Our starting design is a nanobody, and its target is an ABC transporter domain-containing protein from Corynebacterium.

The target sequence: MLTIDADYGHSAALGHLNRSFDVGRVYGLKGPNGAGKSTLLQTLSGEIAPLNGTVFIDGAAPGSAAAAGSVISVGDPVFLPDLTVGEHFSVLSRRTGVDFTEIHELWALDQAILNSAVSDLSSGQRQRVYLAAQLYQPAKALLIDEPERHLDHTWIDFLAEELRHLAADGRCVVLASHSPAIFDACDEVVEIS

The starting nanobody: QVQLQESGGGLVQAGGSLRLSCTTSGFIRLLSLASWFRQAPGEEREFVGAINWKDGSTDYADSVEGRFTISRDNAKNTFYLQMNSLKTEDTAVYYCARSLLKLEAARSVDKYQVWGQGTQVTVSS

Structure prediction before any mutation:
Amino acid sequence: MLTIDADYGHSAALGHLNRSFDVGRVYGLKGPNGAGKSTLLQTLSGEIAPLNGTVFIDGAAPGSAAAAGSVISVGDPVFLPDLTVGEHFSVLSRRTGVDFTEIHELWALDQAILNSAVSDLSSGQRQRVYLAAQLYQPAKALLIDEPERHLDHTWIDFLAEELRHLAADGRCVVLASHSPAIFDACDEVVEIS
Amino acid sequence: QVQLQESGGGLVQAGGSLRLSCTTSGFIRLLSLASWFRQAPGEEREFVGAINWKDGSTDYADSVEGRFTISRDNAKNTFYLQMNSLKTEDTAVYYCARSLLKLEAARSVDKYQVWGQGTQVTVSS
């Protein structure tokens, strides 16, 4: 269970949140641009410290040694330089223990894509590769910032349903999005003002 | 949500046998690794064994190799731990778990997505 009772912001508080995020559920963060949705996600992940208060994942602070591997952030795609897509997955599989074979099929990552350098992919292909790599790591919480970027409507619909499956498989999912289809997949919407 | 329920625990004499069951409810798509762990009072949760649901391959902790067997029944969405030649040292709460890990990573207790509630096994001398 991911819990927050804290002010979030970089130097001045953008907001305060006091709540829990439960396993098995998808939460959408709703609010105007600049309200602090990305800052809140970074605070929940432990990338930045809360200004006042606490964040816990199963009783440990995110970013602490006790919480190692409990939280995965999904934001802008990041890849290891000089690897093919398949090599990137091989490194990730060794580090995490995850079997990516069926995940490649789910995201239509055929052998031609797996043999490609990341620089040879379209932006939509890069996004699919990144989501396939990040969403399935054995974490308790997924903290996701605008995952629909570069996806067409068919892939956005698939992603919306996949977020529900990821939560059902023992994760809590907290996301920021501009997509009505993704918000329709959320169990709860959290207002950020 | 995927849920796991253990059954079949109880009291048994040393040298005896017991079969635990773990039944899965909910939709399973990617959680192909099915595992048993156990925890004695005051100890950390310990790997017992695992089966890869897709190919039936298995791995066992050294302490139970040759005495315990894991099997699965697709029709019942259930996997089993057959425990033979039980010792007092096997006394523990037994947990079933599922993940998307490879069999080679089955011992990584912190990487399991779904756990059962546990069932007590007590082996008396």
């Amino acid at each position: 269970m991911l819990t927050i009772d804290a002010d979030y912001g970089h130097s001045a508080a953008l907001g305060h949140l006091n709540r829990s995020f439960d396993v098995g559920r998808v939460y959408g963060l709703k609010g105007p641009n600049g309200a602090g949705k990305s800052t809140l996600l970074q605070t929940l992940s432990g990338e930045i410290a809360p200004l006042n208060g606490t964040v816990f994942i199963d009783g440990a602070a995110p970013g602490s040694a006790a919480a190692a591997g409990s939280v995965i952030s999904v934001g802008d795609p990041v890849f290891l330089p000089d690897l093919t897509v398949g090599e990137h997955f091989s490194v990730l599989s060794r580090r995490t223990g995850v079997d990516f074979t069926e995940i490649h099929e789910l995201w239509a990552l055929d052998q031609a894509i797996l043999n490609s350098a990341v620089s040879d992919l379209s932006s939509g292909q890069r996004q699919r590769v990144y989501l396939a790599a990040q969403l399935y790591q054995p974490a308790k919480a997924l903290l996701i910032d605008e995952p629909e970027r570069h996806l067409d409507h068919t892939w956005i619909d698939f992603l919306a349903e996949e977020l529900r499956h990821l939560a059902a498989d023992g994760r809590c999912v907290v996301l920021a999005s501009h997509s009505p289809a993704i918000f329709d997949a959320c169990d709860e919407v959290v207002e950020i003002s | 949500q995927v849920q796991l329920q253990e059954s079949g625990g109880g009291l048994v004499q040393a040298g005896g046998s017991l079969r635990l069951s773990c039944t899965t409810s909910g939709f399973i798509r990617l959680l192909s690794l099915a595992s048993w762990f156990r925890q004695a009072p005051g100890e950390e949760r310990e790997f017992v064994g695992a089966i890869n649901w897709k190919d039936g391959s298995t791995d066992y902790a050294d302490s139970v190799e040759g005495r315990f067997t894991i099997s699965r029944d697709n029709a019942k969405n259930t996997f089993y731990l057959q425990m033979n030649s039980l010792k007092t040292e096997d006394t523990a709460v037994y947990y079933c778990a599922r993940s998307l890990l490879k069999l080679e990573a089955a011992r990584s207790v912190d990487k399991y997505q779904v756990w059962g509630q546990g069932t007590q096994v007590t082996v008396s001398s």

Every structure and binding outcome here comes from computation rather than experiment. Residues are numbered sequentially along each chain, without an antibody numbering scheme.

The nanobody lies across a surface of helices and loops. Its CDR3 follows the target from S93 to D99, with binder L100 and K102 forming backbone-to-backbone hydrogen bonds to D99 and G97. In CDR1, L30 rests on target E102, L106 and Y136. Binder R29 and K54 form salt bridges with target E162 and E102, respectively. This is our first working design, and only a variant that beats it replaces it.

## L30K

We begin with L30K, which puts lysine in place of the leucine touching target E102, L106 and Y136. So here's the deal with this variant: it is predicted to bind far worse. It cannot be placed reliably on the target, so we set it aside. Despite the nearby glutamate, this patch probably needs hydrophobic packing more than a positive charge.

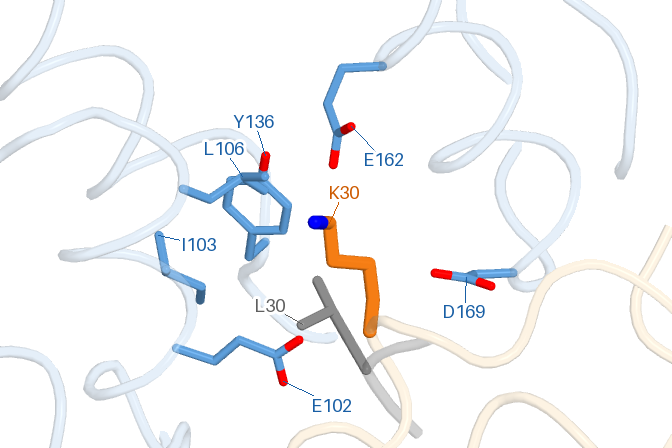
L30K, with the old side chain in gray, the new one in orange, and target residues including E102, L106 and Y136 in blue. These views use one predicted model apiece and draw its polar contacts as dashes; some don't hold up in repeat predictions, and the text doesn't count them.

## K111L

Binder K111 hydrogen-bonds to the backbone of target R95 and T96 and leans against T96 and P138. Against the target, the K111L variant is predicted to perform worse than the working design. Leucine keeps only the P138 contact. Losing the hydrogen bonds likely costs more than a new one, from binder R29 to target H165, repays.

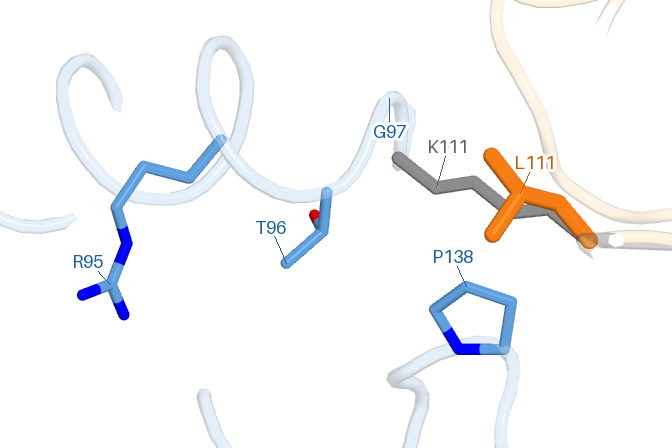
K111L beside target R95, T96, G97 and P138.

## S32V

S32V replaces a CDR1 serine that just grazes target E102. The computation suggests that it leaves the binder holding on about as tightly, so serine stays. Valine also only brushes E102, and binder L30 loses its contact there. The extra hydrophobic surface apparently finds little to cover.

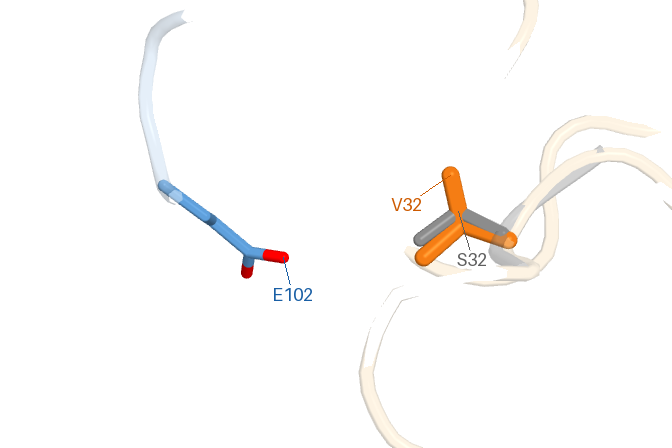
S32V next to target E102.

## L100N, S108R and K111L

Now we combine L100N, S108R and K111L in CDR3. L100 touches target V98 and pairs with the D99 backbone, S108 has no lasting contact, and K111 bonds to the backbone of target R95 and T96. The combined change helps predicted binding, and all three substitutions enter the working design.

N100 keeps the old contacts and adds a hydrogen bond to the backbone of target Y136. R108 bonds to the R95 backbone, while L111 rests on P138. Since K111L alone fares worse, the gain presumably involves one or both of its companions. Arginine may take over part of the lysine's job.

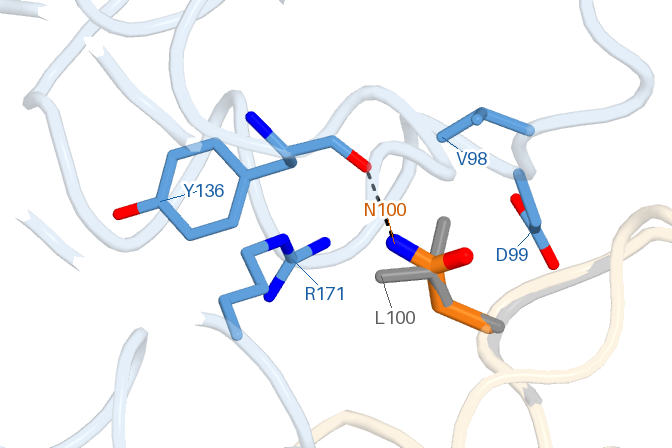
L100N among target V98, D99, Y136 and R171.

## L31Y

L31Y puts tyrosine where a leucine lies against target D169. Here's how this one turns out: predicted binding is worse. Tyrosine keeps the contact and adds a hydrogen bond to D169, but binder R108 loses its bond to target R95. The larger ring may shift the fit, so a new hydrogen bond need not mean a net gain.

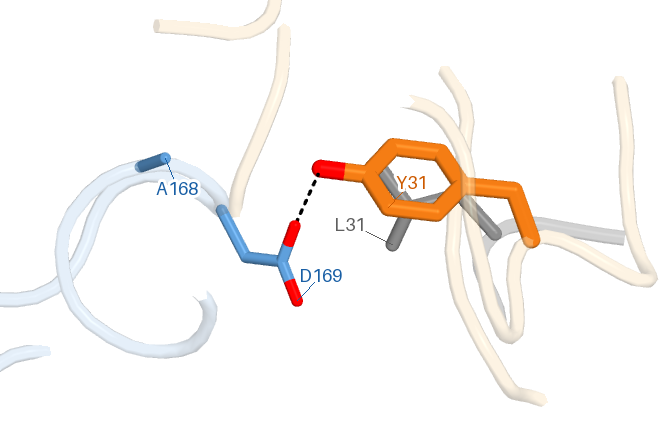
L31Y beside target A168 and D169.

## R29G, K54N and N100D

Next come R29G, K54N and N100D. Binder R29 and K54 supply the salt bridges to target E162 and E102, and N100 contacts V98, D99 and Y136. In the prediction, this variant performs far worse than the working design, with no dependable placement. Removing positive charges and adding a negative one plausibly suits this acidic surface poorly, though we cannot single out one substitution.

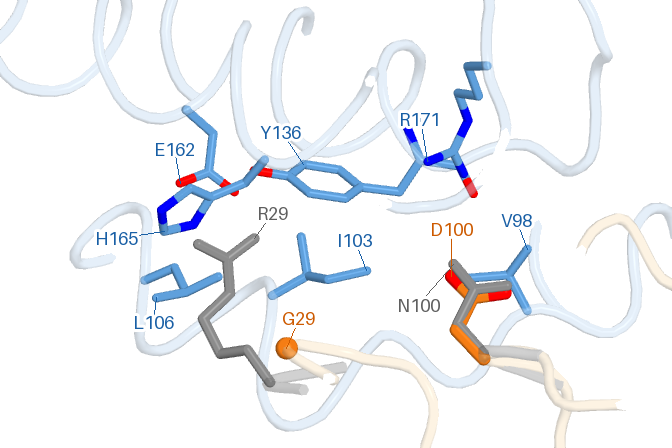
N100D and R29G, laid onto the earlier design's pose, near target V98, Y136, E162 and H165.

## L101H

L101H changes the CDR3 leucine lying over target G97. We can expect it to leave the binder binding far less tightly, and its position on the target becomes uncertain. Glycine leaves the backbone exposed, and leucine may cover that surface in a way that a polar, rigid histidine ring cannot.

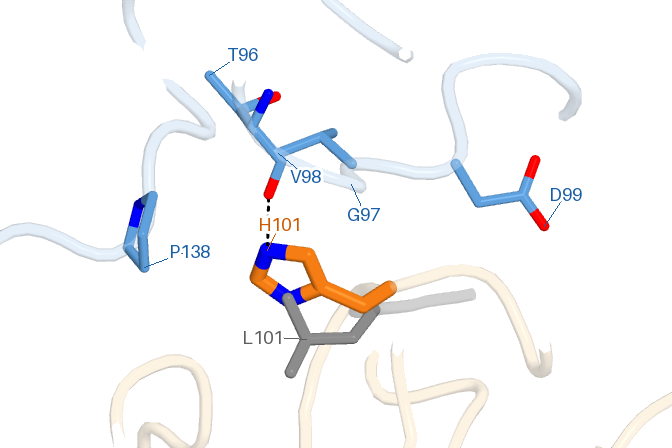
L101H with target T96, G97, V98, D99 and P138.

## N100L, R108S and Q113F

N100L and R108S restore starting residues, while Q113F introduces a ring. Binder N100 and R108 bond to the backbone of target Y136 and R95, and Q113 now only skims D169, G170 and R171. This change hurts predicted binding badly.

Those Y136 and R95 bonds disappear, although L100 rests against Y136 and F113 meets target P138, A139 and K140. Binder V2 and L31 also lose hold of target A168 and D169. We again have L111 without its companions, which may explain part of the loss, but the ring's own effect is unresolved.

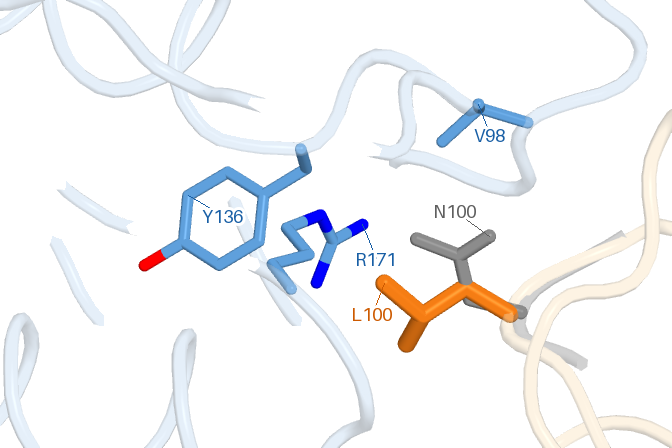
N100L near target V98, Y136 and R171.

## Q113L

Q113L replaces that same glutamine, at the edge of target D169, G170 and R171. So here's the result: the variant is predicted to bind better, and it becomes the working design. Leucine nestles against target P138, A139, K140, G170 and R171. Binder K54 also gains a salt bridge to target D99 while losing some packing against E102. The likely benefit is a nonpolar side chain filling the space between two target loops.

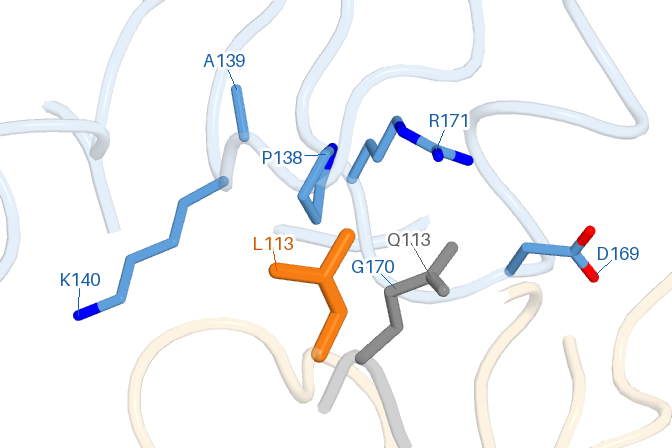
Q113L with target P138 to K140 and D169 to R171.

## L113I

L113I swaps the leucine between those loops for its isomer. Against the target, its modelled performance falls below the working design's. Isoleucine retains only A139 and R171, and binder K54, K102 and V114 lose interactions with target D99, S93 and D169, respectively. Branching closer to the backbone probably fits this space less well.

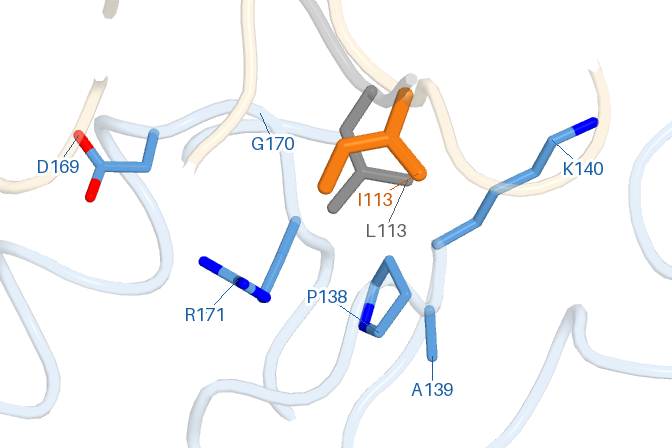
L113I with target P138, A139, K140 and R171.

## R29N and L30Y

R29N and L30Y alter neighbors in CDR1. R29 meets target E162 and H165, and L30 touches E102, L106 and Y136. The pair is expected to leave binding about as tight, and we keep neither.

N29 gives up the salt bridge, and binder R108 loses its bond to target R95. However, Y30 still covers L106 and Y136 and hydrogen-bonds to target D169, while binder S32 bonds to E102. The gains and losses seem to cancel.

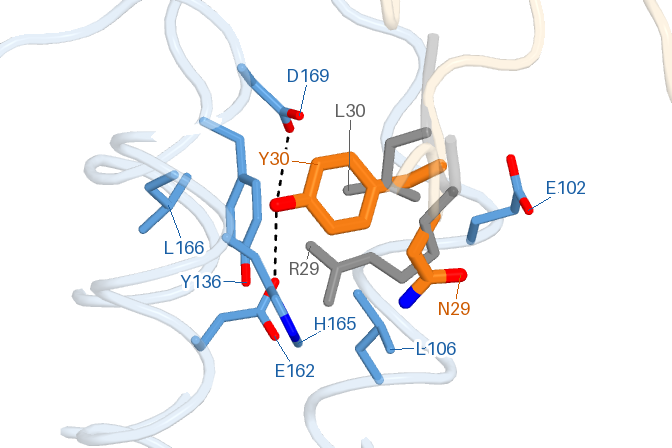
L30Y and R29N amid target L106, Y136, E162, H165 and D169.

## F27I

In the working design, binder F27 leans on target H165. The F27I change is roughly neutral for predicted binding, so phenylalanine remains. Isoleucine makes only glancing contact with target H165 and D169, suggesting that the ring contributes little.

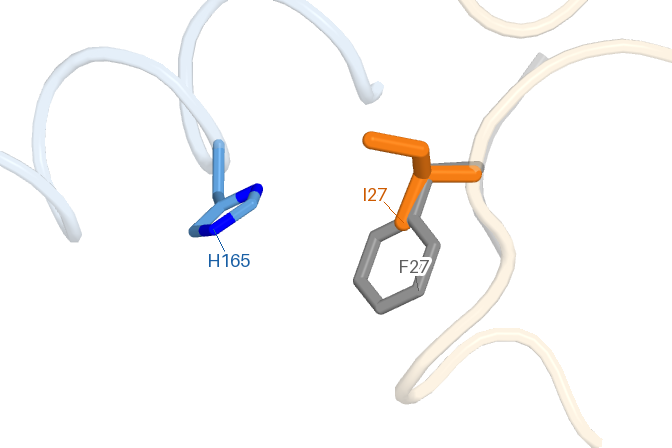
F27I beside target H165.

## R29N, L101K and R108F

R29N now comes with L101K and R108F. The old residues provide the salt bridge to target E162, the cover over G97 and the bond to the R95 backbone. Here's the story with this variant: it is predicted to bind far worse, and no trustworthy arrangement emerges. Lysine at 101 is a plausible cause, given the histidine result, but the other substitutions may contribute.

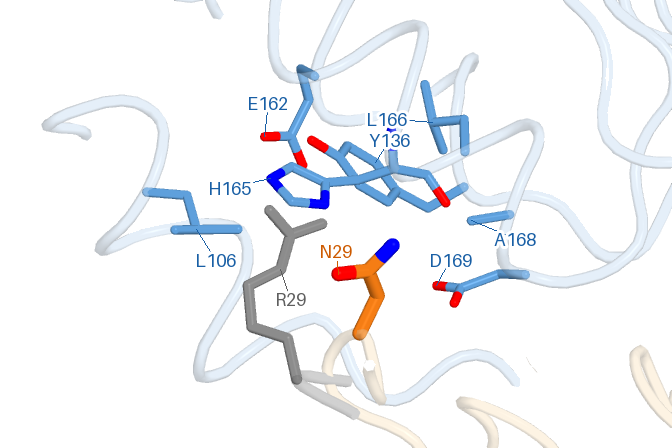
R29N, laid onto the earlier design's pose, near target L106, E162 and H165.

## L30I and N100M

L30I changes the leucine on target E102, L106 and Y136, and N100M changes the asparagine bonded to the D99 and Y136 backbones. The variant's computed performance is on par with the working design, which stays unchanged. I30 touches the same residues. M100 keeps the D99 pairing and trades the Y136 hydrogen bond for packing, apparently a fair exchange.

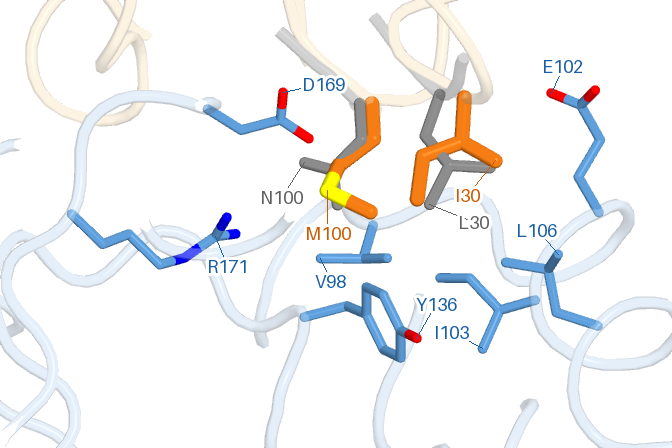
N100M and L30I with target V98, E102, L106 and Y136.

## S32N and W53M

S32N replaces the serine grazing target E102, and W53M replaces a CDR2 tryptophan with no consistent target contact. Together they are expected to leave the binder binding more tightly, and both join the working design.

N32 hydrogen-bonds to E102, while M53 still has no steady partner. Binder K54 loses its bridge to target D99, and binder K102 its packing against S93. Asparagine's longer reach could explain the gain, but so could an indirect effect of methionine.

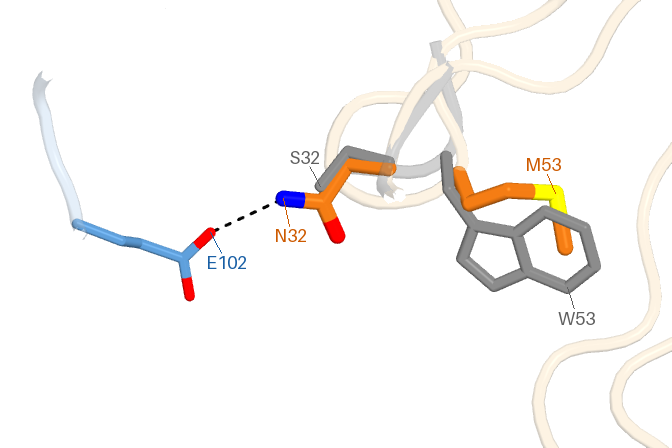
S32N and W53M with target E102.

## R29K, N100I and L111I

Consider R29K, N100I and L111I. Binder R29 meets target E162 and H165, N100 bonds to D99 and Y136, and L111 touches P138. This change sharply hurts predicted binding, leaving no reliable contacts to inspect. Isoleucine's early branch might crowd the backbone pairing at position 100, but we cannot separate the three effects.

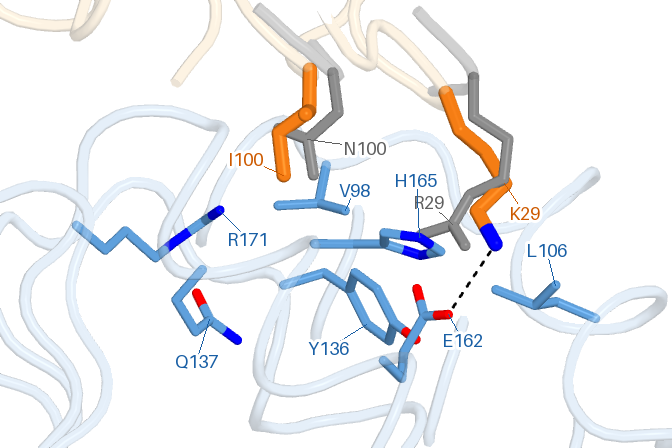
N100I and R29K near target V98, Y136, E162 and H165.

## What this target wants

The best design carries S32N, W53M, L100N, S108R, K111L and Q113L. It is predicted to bind far better than the start, with a confidently modelled interface.

Its sequence: QVQLQESGGGLVQAGGSLRLSCTTSGFIRLLNLASWFRQAPGEEREFVGAINMKDGSTDYADSVEGRFTISRDNAKNTFYLQMNSLKTEDTAVYYCARSNLKLEAARRVDLYLVWGQGTQVTVSS

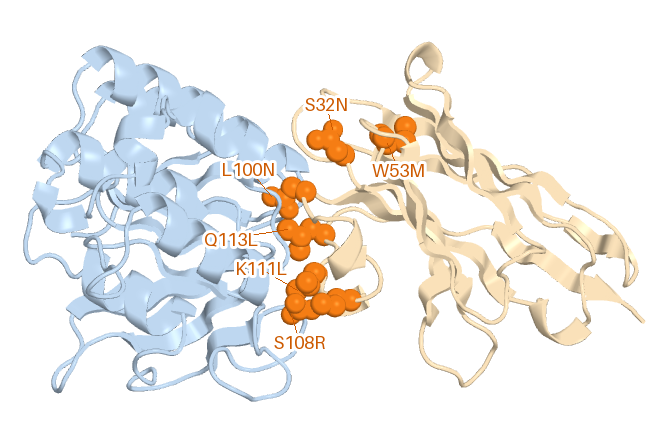
The whole final complex, with the target pale blue, the binder pale orange and the side chains that differ from the start as orange spheres.

The predictions favor a CDR3 whose positions 100 and 102 pair with the backbone of target D99 and G97, supported by well-shaped hydrophobic side chains. That means leucine at 101 over G97, and leucine at 113 between the target's P138 and R171 loops, the clearest single gain. Binder position 30 wants a hydrophobic group on target L106 and Y136: leucine or, in the combinations tried, isoleucine or tyrosine.

Around these, the predictions favor hydrogen-bond donors, with binder N32 facing target E102, N100 the Y136 backbone and R108 the R95 backbone. Each arrives with other substitutions, and methionine also appears acceptable at 100. Binder R29 and K54 complement the target's glutamates, although R29 can give way to asparagine alongside L30Y.

They disfavor lysine at 30, tyrosine at 31, polar or charged residues at 101 and isoleucine at 113. They also argue against removing K111's hydrogen bonds without a replacement, and against making the binding face more negative opposite this acidic site.